Our target was a bacterial protein containing a polymerase nucleotidyl transferase domain. The site combined a helix bearing both hydrophobic and positively charged side chains, the loop leading into it, and neighbouring strands with acidic residues.

Here is the target's sequence: MTATLQSVTDKVLPVLKEAGVTKSSLFGSYVRGDYRKDSDVDILVELPKGNSLLDLVRLEKKLEKALGKRVDLLTYNSVHPLLKDYISKDQLQIL

We began from this 125-residue nanobody: QVQLQESGGGLVQAGGSLRLSCAASGRPISDYDMGWFRKAPGKEREFVAAISRSGDDTYYADSVKGRFAFSRDNAKNTVYLQMNSLKPEDTAVYYCVAAQPAGRGSSYPGLTMYWGQGTQVTVSS

Computed backbone of the complex, before any changes:
Amino acid sequence: MTATLQSVTDKVLPVLKEAGVTKSSLFGSYVRGDYRKDSDVDILVELPKGNSLLDLVRLEKKLEKALGKRVDLLTYNSVHPLLKDYISKDQLQIL
Amino acid sequence: QVQLQESGGGLVQAGGSLRLSCAASGRPISDYDMGWFRKAPGKEREFVAAISRSGDDTYYADSVKGRFAFSRDNAKNTVYLQMNSLKPEDTAVYYCVAAQPAGRGSSYPGLTMYWGQGTQVTVSS
């Protein structure tokens, strides 16, 4: 894991654990290594049972504050079909 | 399975207003949290607004708070996004989403989201 990925992971994990998330992956440009400084951090989560859309978007906001970067937060079963194969090849599970 | 169709997009000058509609079929929207996301060229998708099943809890991205108002009309099976004081940076394809909470009516863990086809909003300066 690169120093940048480790730094992102270290900031993300406490927020995810506090939210009750037990499975999470990074994906996209940060995993590939071709990110720009204005790139979103792409994160997959498995939300706890009973969590809502509002819980997801509030968690996204908390992650953005922790990282100081924009976050694209998705659930594993809500990934857009056009992105599904791309994401499965370039995931890094962090939780 | 719920199906969603957005409408009301178009071309508008900066400072103007548009109202987006998202009509649902197949299932009543009273069963779902509803949301709007947008995708601009060269940018990743971003959250815009969400409203709970009950309508009691509404959440907006900071970039649109105070300018956009999200409402639901369960009788018409439709949700609306009133967009005021539009800026060129609001230019995007806007997608409606219906979300079923994790573990409810689904064998798959996590949040299930159903997406519409999108409607283009273009704000000219």

Numbering runs sequentially along each chain rather than by an antibody scheme. Every structure and outcome you'll meet is a computed estimate, and none was measured.

In the starting model, binder residues D33, A50, A99 and L111 surrounded the target's L53. Further along the helix, binder F47 and Y59 rested on target V57, while binder D57 and D62 formed salt bridges with target R58 and K61, respectively. Each round made its changes on the current lead, the best design up to that point.

We opened with A99P and L111N, both in the binder's CDR3 loop, and with these in place it was predicted to bind far worse. A99 had touched target L53, and L111 had nestled among target L47, S52, L53 and L56. The variant could not be placed reliably. A polar asparagine may suit that greasy patch poorly, and proline may distort the loop.

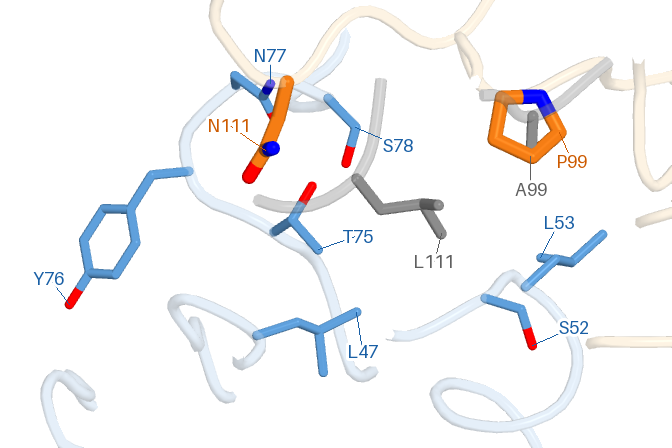
L111N and A99P are laid onto the earlier pose near target L47, S52 and L53, with old side chains gray, new ones orange and target residues blue. Each close-up shows one of several predicted models, with close polar atoms joined by dashes; the discussion ignores those that don't recur across predictions.

Round two brought S52W, Y59M and M113L, and the computed verdict was strongly destabilizing for binding. Binder S52 had only grazed target L54, Y59 had lain against target V57 and R58, and M113 against target S78. No trustworthy arrangement emerged afterwards, so contacts could not tell us which change mattered.

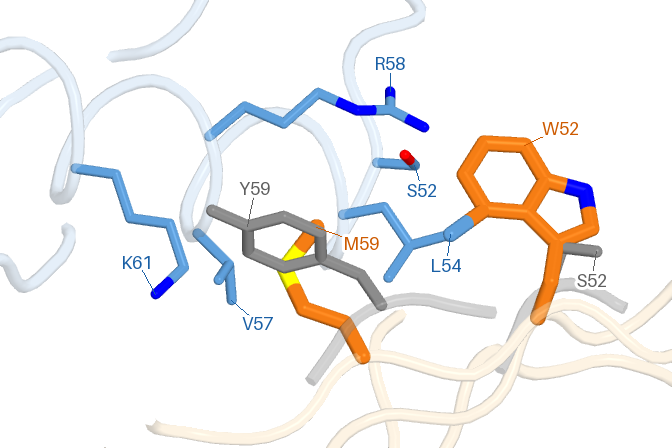
Y59M and S52W appear with target L54, V57, R58 and K61.

For the S52R, P101G and Y108I variant, predicted binding strength shrank. The arginine still only brushed target L54, the glycine hardly met the target's loop, and the isoleucine gave up the tyrosine's packing on target N77. The binder also shifted, gaining some contacts but pulling its A50 off target L53 and L54, which may have contributed.

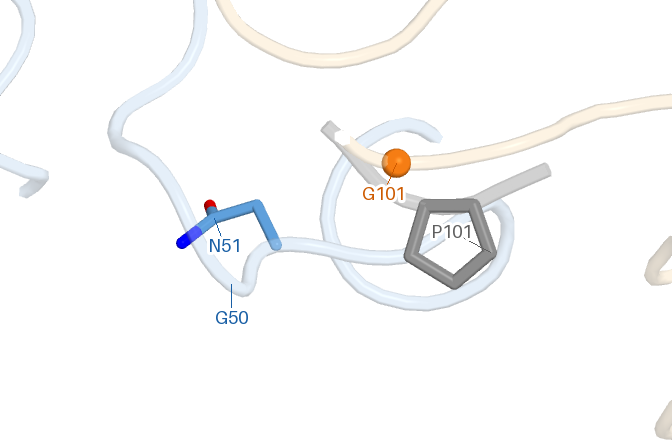
P101G is shown beside target G50 and N51.

The thing to know about round four, A99V with Y108H, is that it greatly weakened the modelled interaction. The original residues had touched target L53 and N77, respectively. With no dependable pose for the variant, we could not blame either change alone.

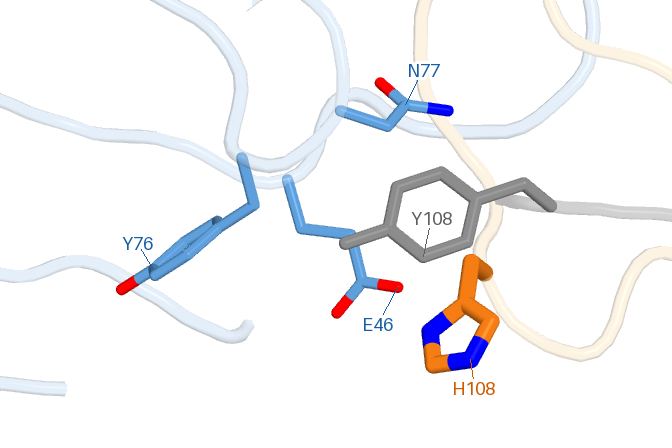
Y108H is shown with target E46, Y76 and N77.

Carrying V97G and L111D, the binder was severely impaired in predicted binding, and again its position was uncertain. V97 had scarcely reached target L53, whereas L111 had sat among the target's leucines. Burying a charge there would probably be costly, though the glycine might also have loosened the base of CDR3.

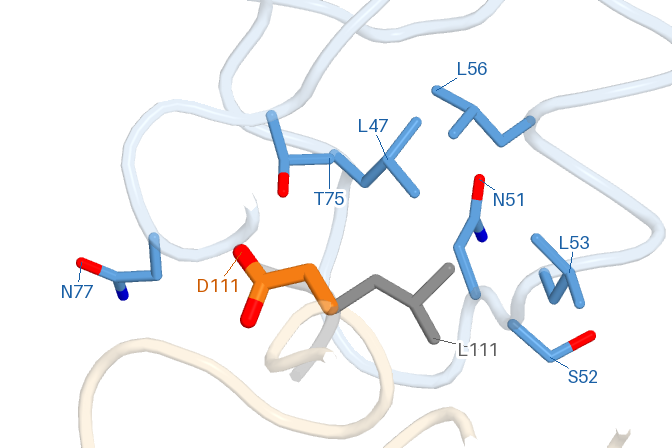
L111D appears among target L47, L53 and L56.

Should the binder carry T58D and Y59E, the next prediction said, its affinity would rise. In CDR2, T58 had made no lasting contact, but D58 made a backbone hydrogen bond to target R58. E59 kept the tyrosine's packing on target V57 and R58, reached target K61, and formed salt bridges with both basic residues. Binder Y60 gained a backbone hydrogen bond to K61 as well. Glutamate plausibly fitted because its carbon stem can pack while its tip pairs with positive charge. This became the current lead, and both changes were carried forward.

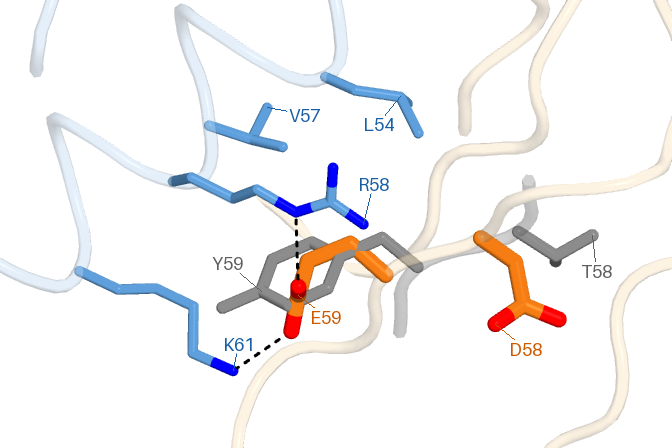
Y59E and T58D are shown with target V57, R58 and K61.

With D33A and L111N in place, that lead was expected to bind far worse. D33, in CDR1, had packed against target L53 and hydrogen-bonded to its backbone; alanine hardly touched it. The binder moved, and N111 ended up away from the leucine patch, just skimming target S78. Losing both holds around L53 probably explained the drop.

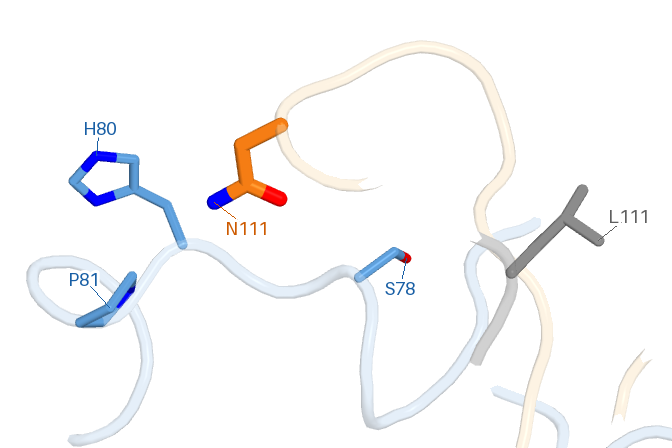
L111N is shown near target S78, H80 and P81, with the old binder laid onto the new pose.

Round eight combined S106Y, Y108S and L111I, and the predicted verdict was roughly neutral, so the lead stayed. Position 106 lost its faint touch on target K49, while S108 hydrogen-bonded to target N77. I111 retained target L47, S52 and L56, though not L53. That suggested another branched hydrophobic residue could stand in for leucine.

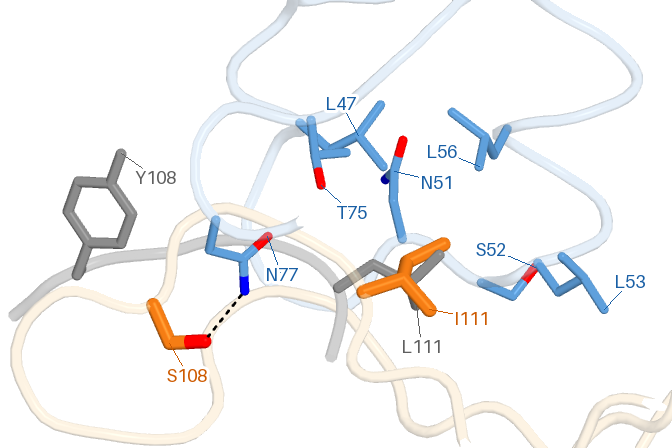
L111I and Y108S appear with target L47, L53, L56 and N77.

For the S52V and T112Y variant, computed binding strength fell. Locally, light touches became real packing, valine on target L54 and tyrosine on target N77. But binder D58 lost its backbone hydrogen bond, and E59 its packing on target V57 and R58. Those losses may have outweighed the gains.

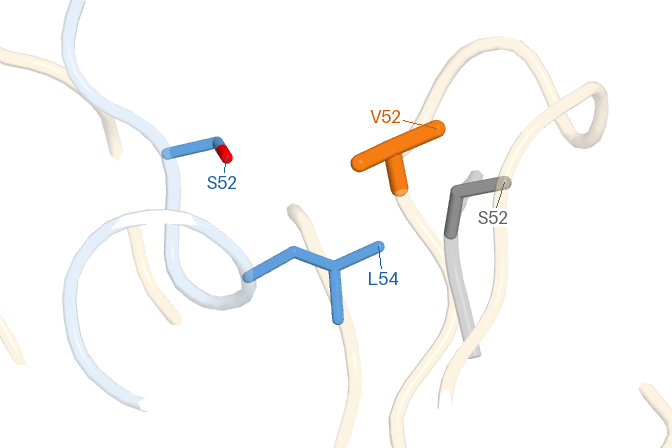
The binder's S52V is shown beside the target's S52 and L54.

What mattered about D33E, D57S and P109S was that together they weakened the predicted interaction. E33 kept its hold on target L53 and added target S52, and S109 traded target E46 for L47 and K49. S57, however, offered target R58 a hydrogen bond in place of a salt bridge, and no longer packed on target L54. Binder D58's backbone bond and E59's packing on target K61 also went, so a looser grip on the helix seemed a likely cause.

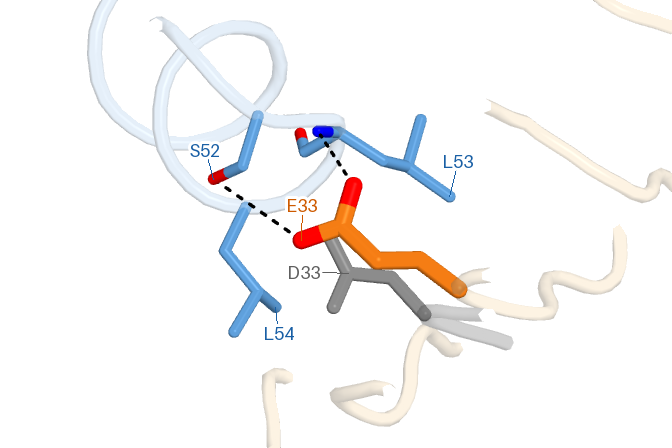
D33E is shown with target S52, L53 and L54.

Carrying S52T and A99L, the binder fell far behind the current lead in modelled binding. Threonine settled against target L54, and leucine reached target S52 as well as L53, while binder D58 lost its bond to target R58. Perhaps the larger leucine crowded the interface, but the contacts did not explain so large a fall.

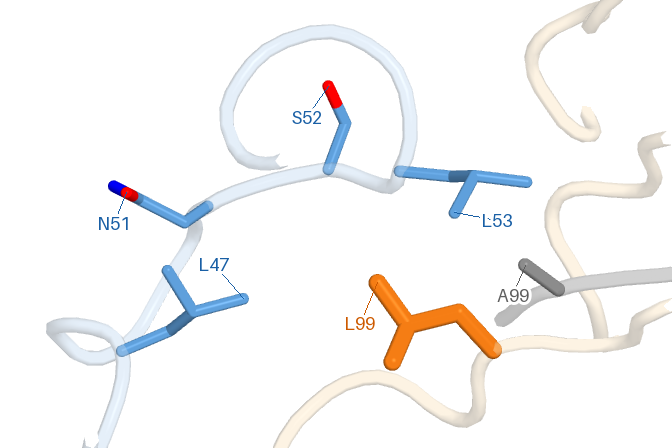
A99L appears with target L47, N51, S52 and L53.

Were the binder to carry D57S, E59Y and Y108F, its affinity was expected to fall. F108 brushed target N77 much as tyrosine had. Y59 still packed on target V57 and K61, but the salt bridges from binder positions 57 and 59 vanished, as did that from D62. Removing negative charge opposite the basic helix was the probable cost.

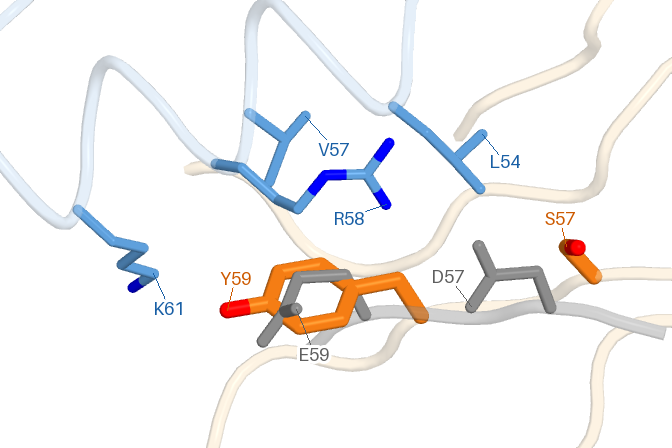
E59Y and D57S are shown with target L54, V57, R58 and K61.

With S52F and G110N in place, predicted binding was about the same, and neither was kept. Both old residues had made only glancing contact. Now phenylalanine lay on target S52 and L54, and asparagine met target E46, T75 and N77 while hydrogen-bonding to the backbone of target L47. Notice that extra contact did not automatically make a better design.

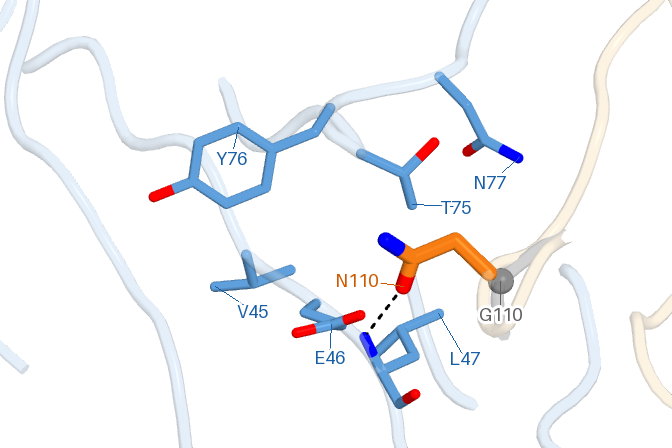
G110N appears with target E46, L47, T75 and N77.

Round fourteen paired P101S with G110A, and the computed verdict was stabilizing for binding. Proline had rested on target G50 and N51; serine instead hydrogen-bonded to the N51 backbone. Alanine packed against target L47 and K49, where glycine had offered little. Binder Y108 also gained a backbone hydrogen bond to target K49, and P109 settled on target N77. CDR3 seemed to fit the target's loop more closely, and both changes entered the current lead.

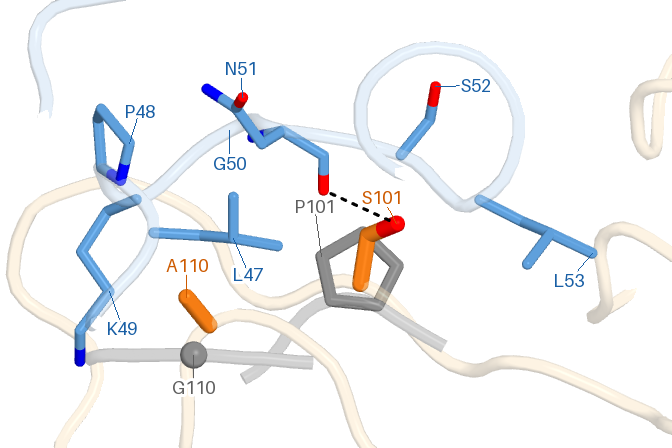
P101S and G110A are shown along target residues L47 to L53.

For the A99V, R104P and Y108M variant, predicted binding strength grew, and it became the current lead. Yet V99 touched target L53 as alanine had, P104 only skimmed the target's loop, and M108 kept the backbone bond to target K49. Binder L111 and M113 actually lost packing on target L53 and L56, respectively, so the contacts did not account for the gain. Proline might have stiffened CDR3, or removing arginine might have eased repulsion from K49. Recall that A99V had fared badly in different company.

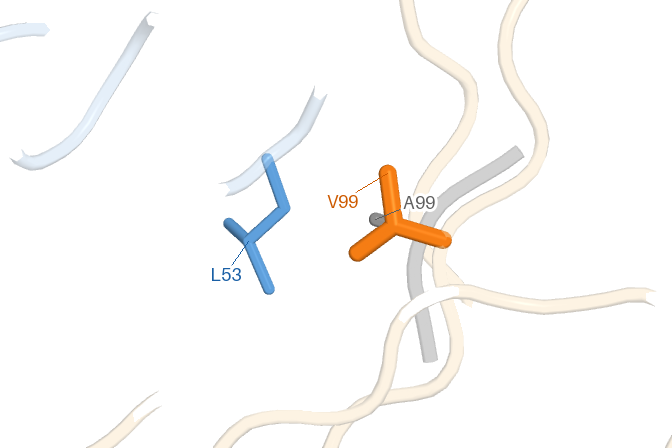
A99V is shown beside target L53.

The thing to know about S52L with V99T is that the pair sharply weakened the modelled interaction. Leucine packed on target L54, which serine had only grazed, and threonine remained on target L53. But binder D33 lost both its packing and its hydrogen bond there, and D58 lost its bond to target R58. Either the added bulk or the new hydroxyl could have unsettled those contacts.

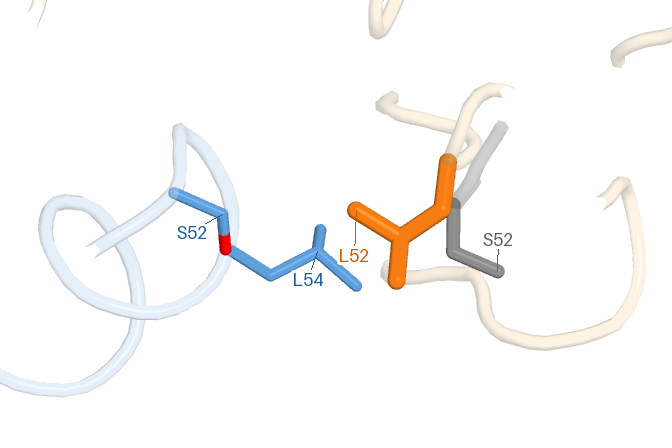
The binder's S52L appears with the target's S52 and L54.

Carrying E59Y and S106Y, the binder was greatly impaired in predicted binding against the current lead. Y106 preserved the backbone bond to target K49. Y59 preserved the packing on target V57, R58 and K61, but the salt bridges disappeared, along with binder Y60's backbone bond to K61. This again pointed to the charge at position 59, although that change was never made alone.

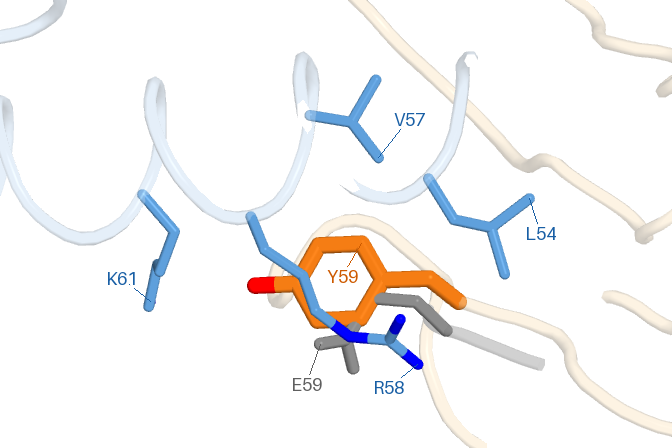
E59Y is shown with target L54, V57, R58 and K61.

The best design overall was therefore the one from round fifteen, carrying T58D, Y59E, A99V, P101S, R104P, Y108M and G110A. It was predicted to bind far better than the start, with moderate confidence in the modelled interface.

Here is its sequence: QVQLQESGGGLVQAGGSLRLSCAASGRPISDYDMGWFRKAPGKEREFVAAISRSGDDDEYADSVKGRFAFSRDNAKNTVYLQMNSLKPEDTAVYYCVAVQSAGPGSSMPALTMYWGQGTQVTVSS

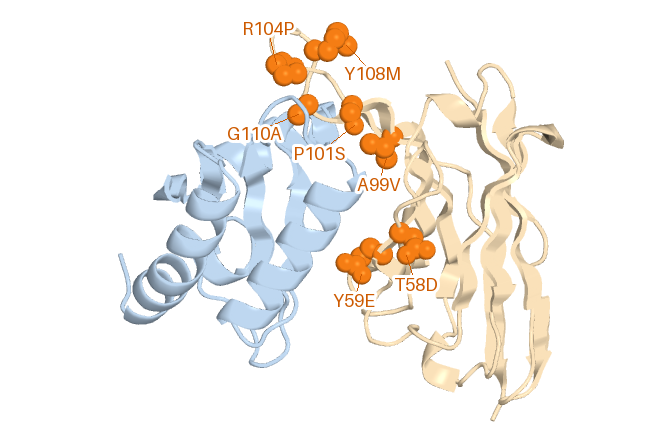
The whole final complex has the target in pale blue, the binder in pale orange, and side chains that differ from the start as orange spheres.

So what did this target want? Changes always came in groups, so these lessons are inferences. The predictions favored acidic side chains at binder positions 57, 59 and 62, facing target R58 and K61, supported by backbone hydrogen bonds from D58 and Y60. Around target L53, they favored aspartate at binder position 33 and a compact hydrophobic residue at 99, with binder F47 and A50 resting on the same helix. They favored leucine or isoleucine at 111 against target L47 and L56, and small residues along the target's loop, serine at 101 and alanine at 110.

They disfavored designs that put a polar or charged residue at 111, removed the acid at 57 or 59, or placed proline, leucine or threonine at 99. No design that enlarged binder S52 came out ahead, and new packing did not pay when it came at the expense of the hold on the target's basic helix.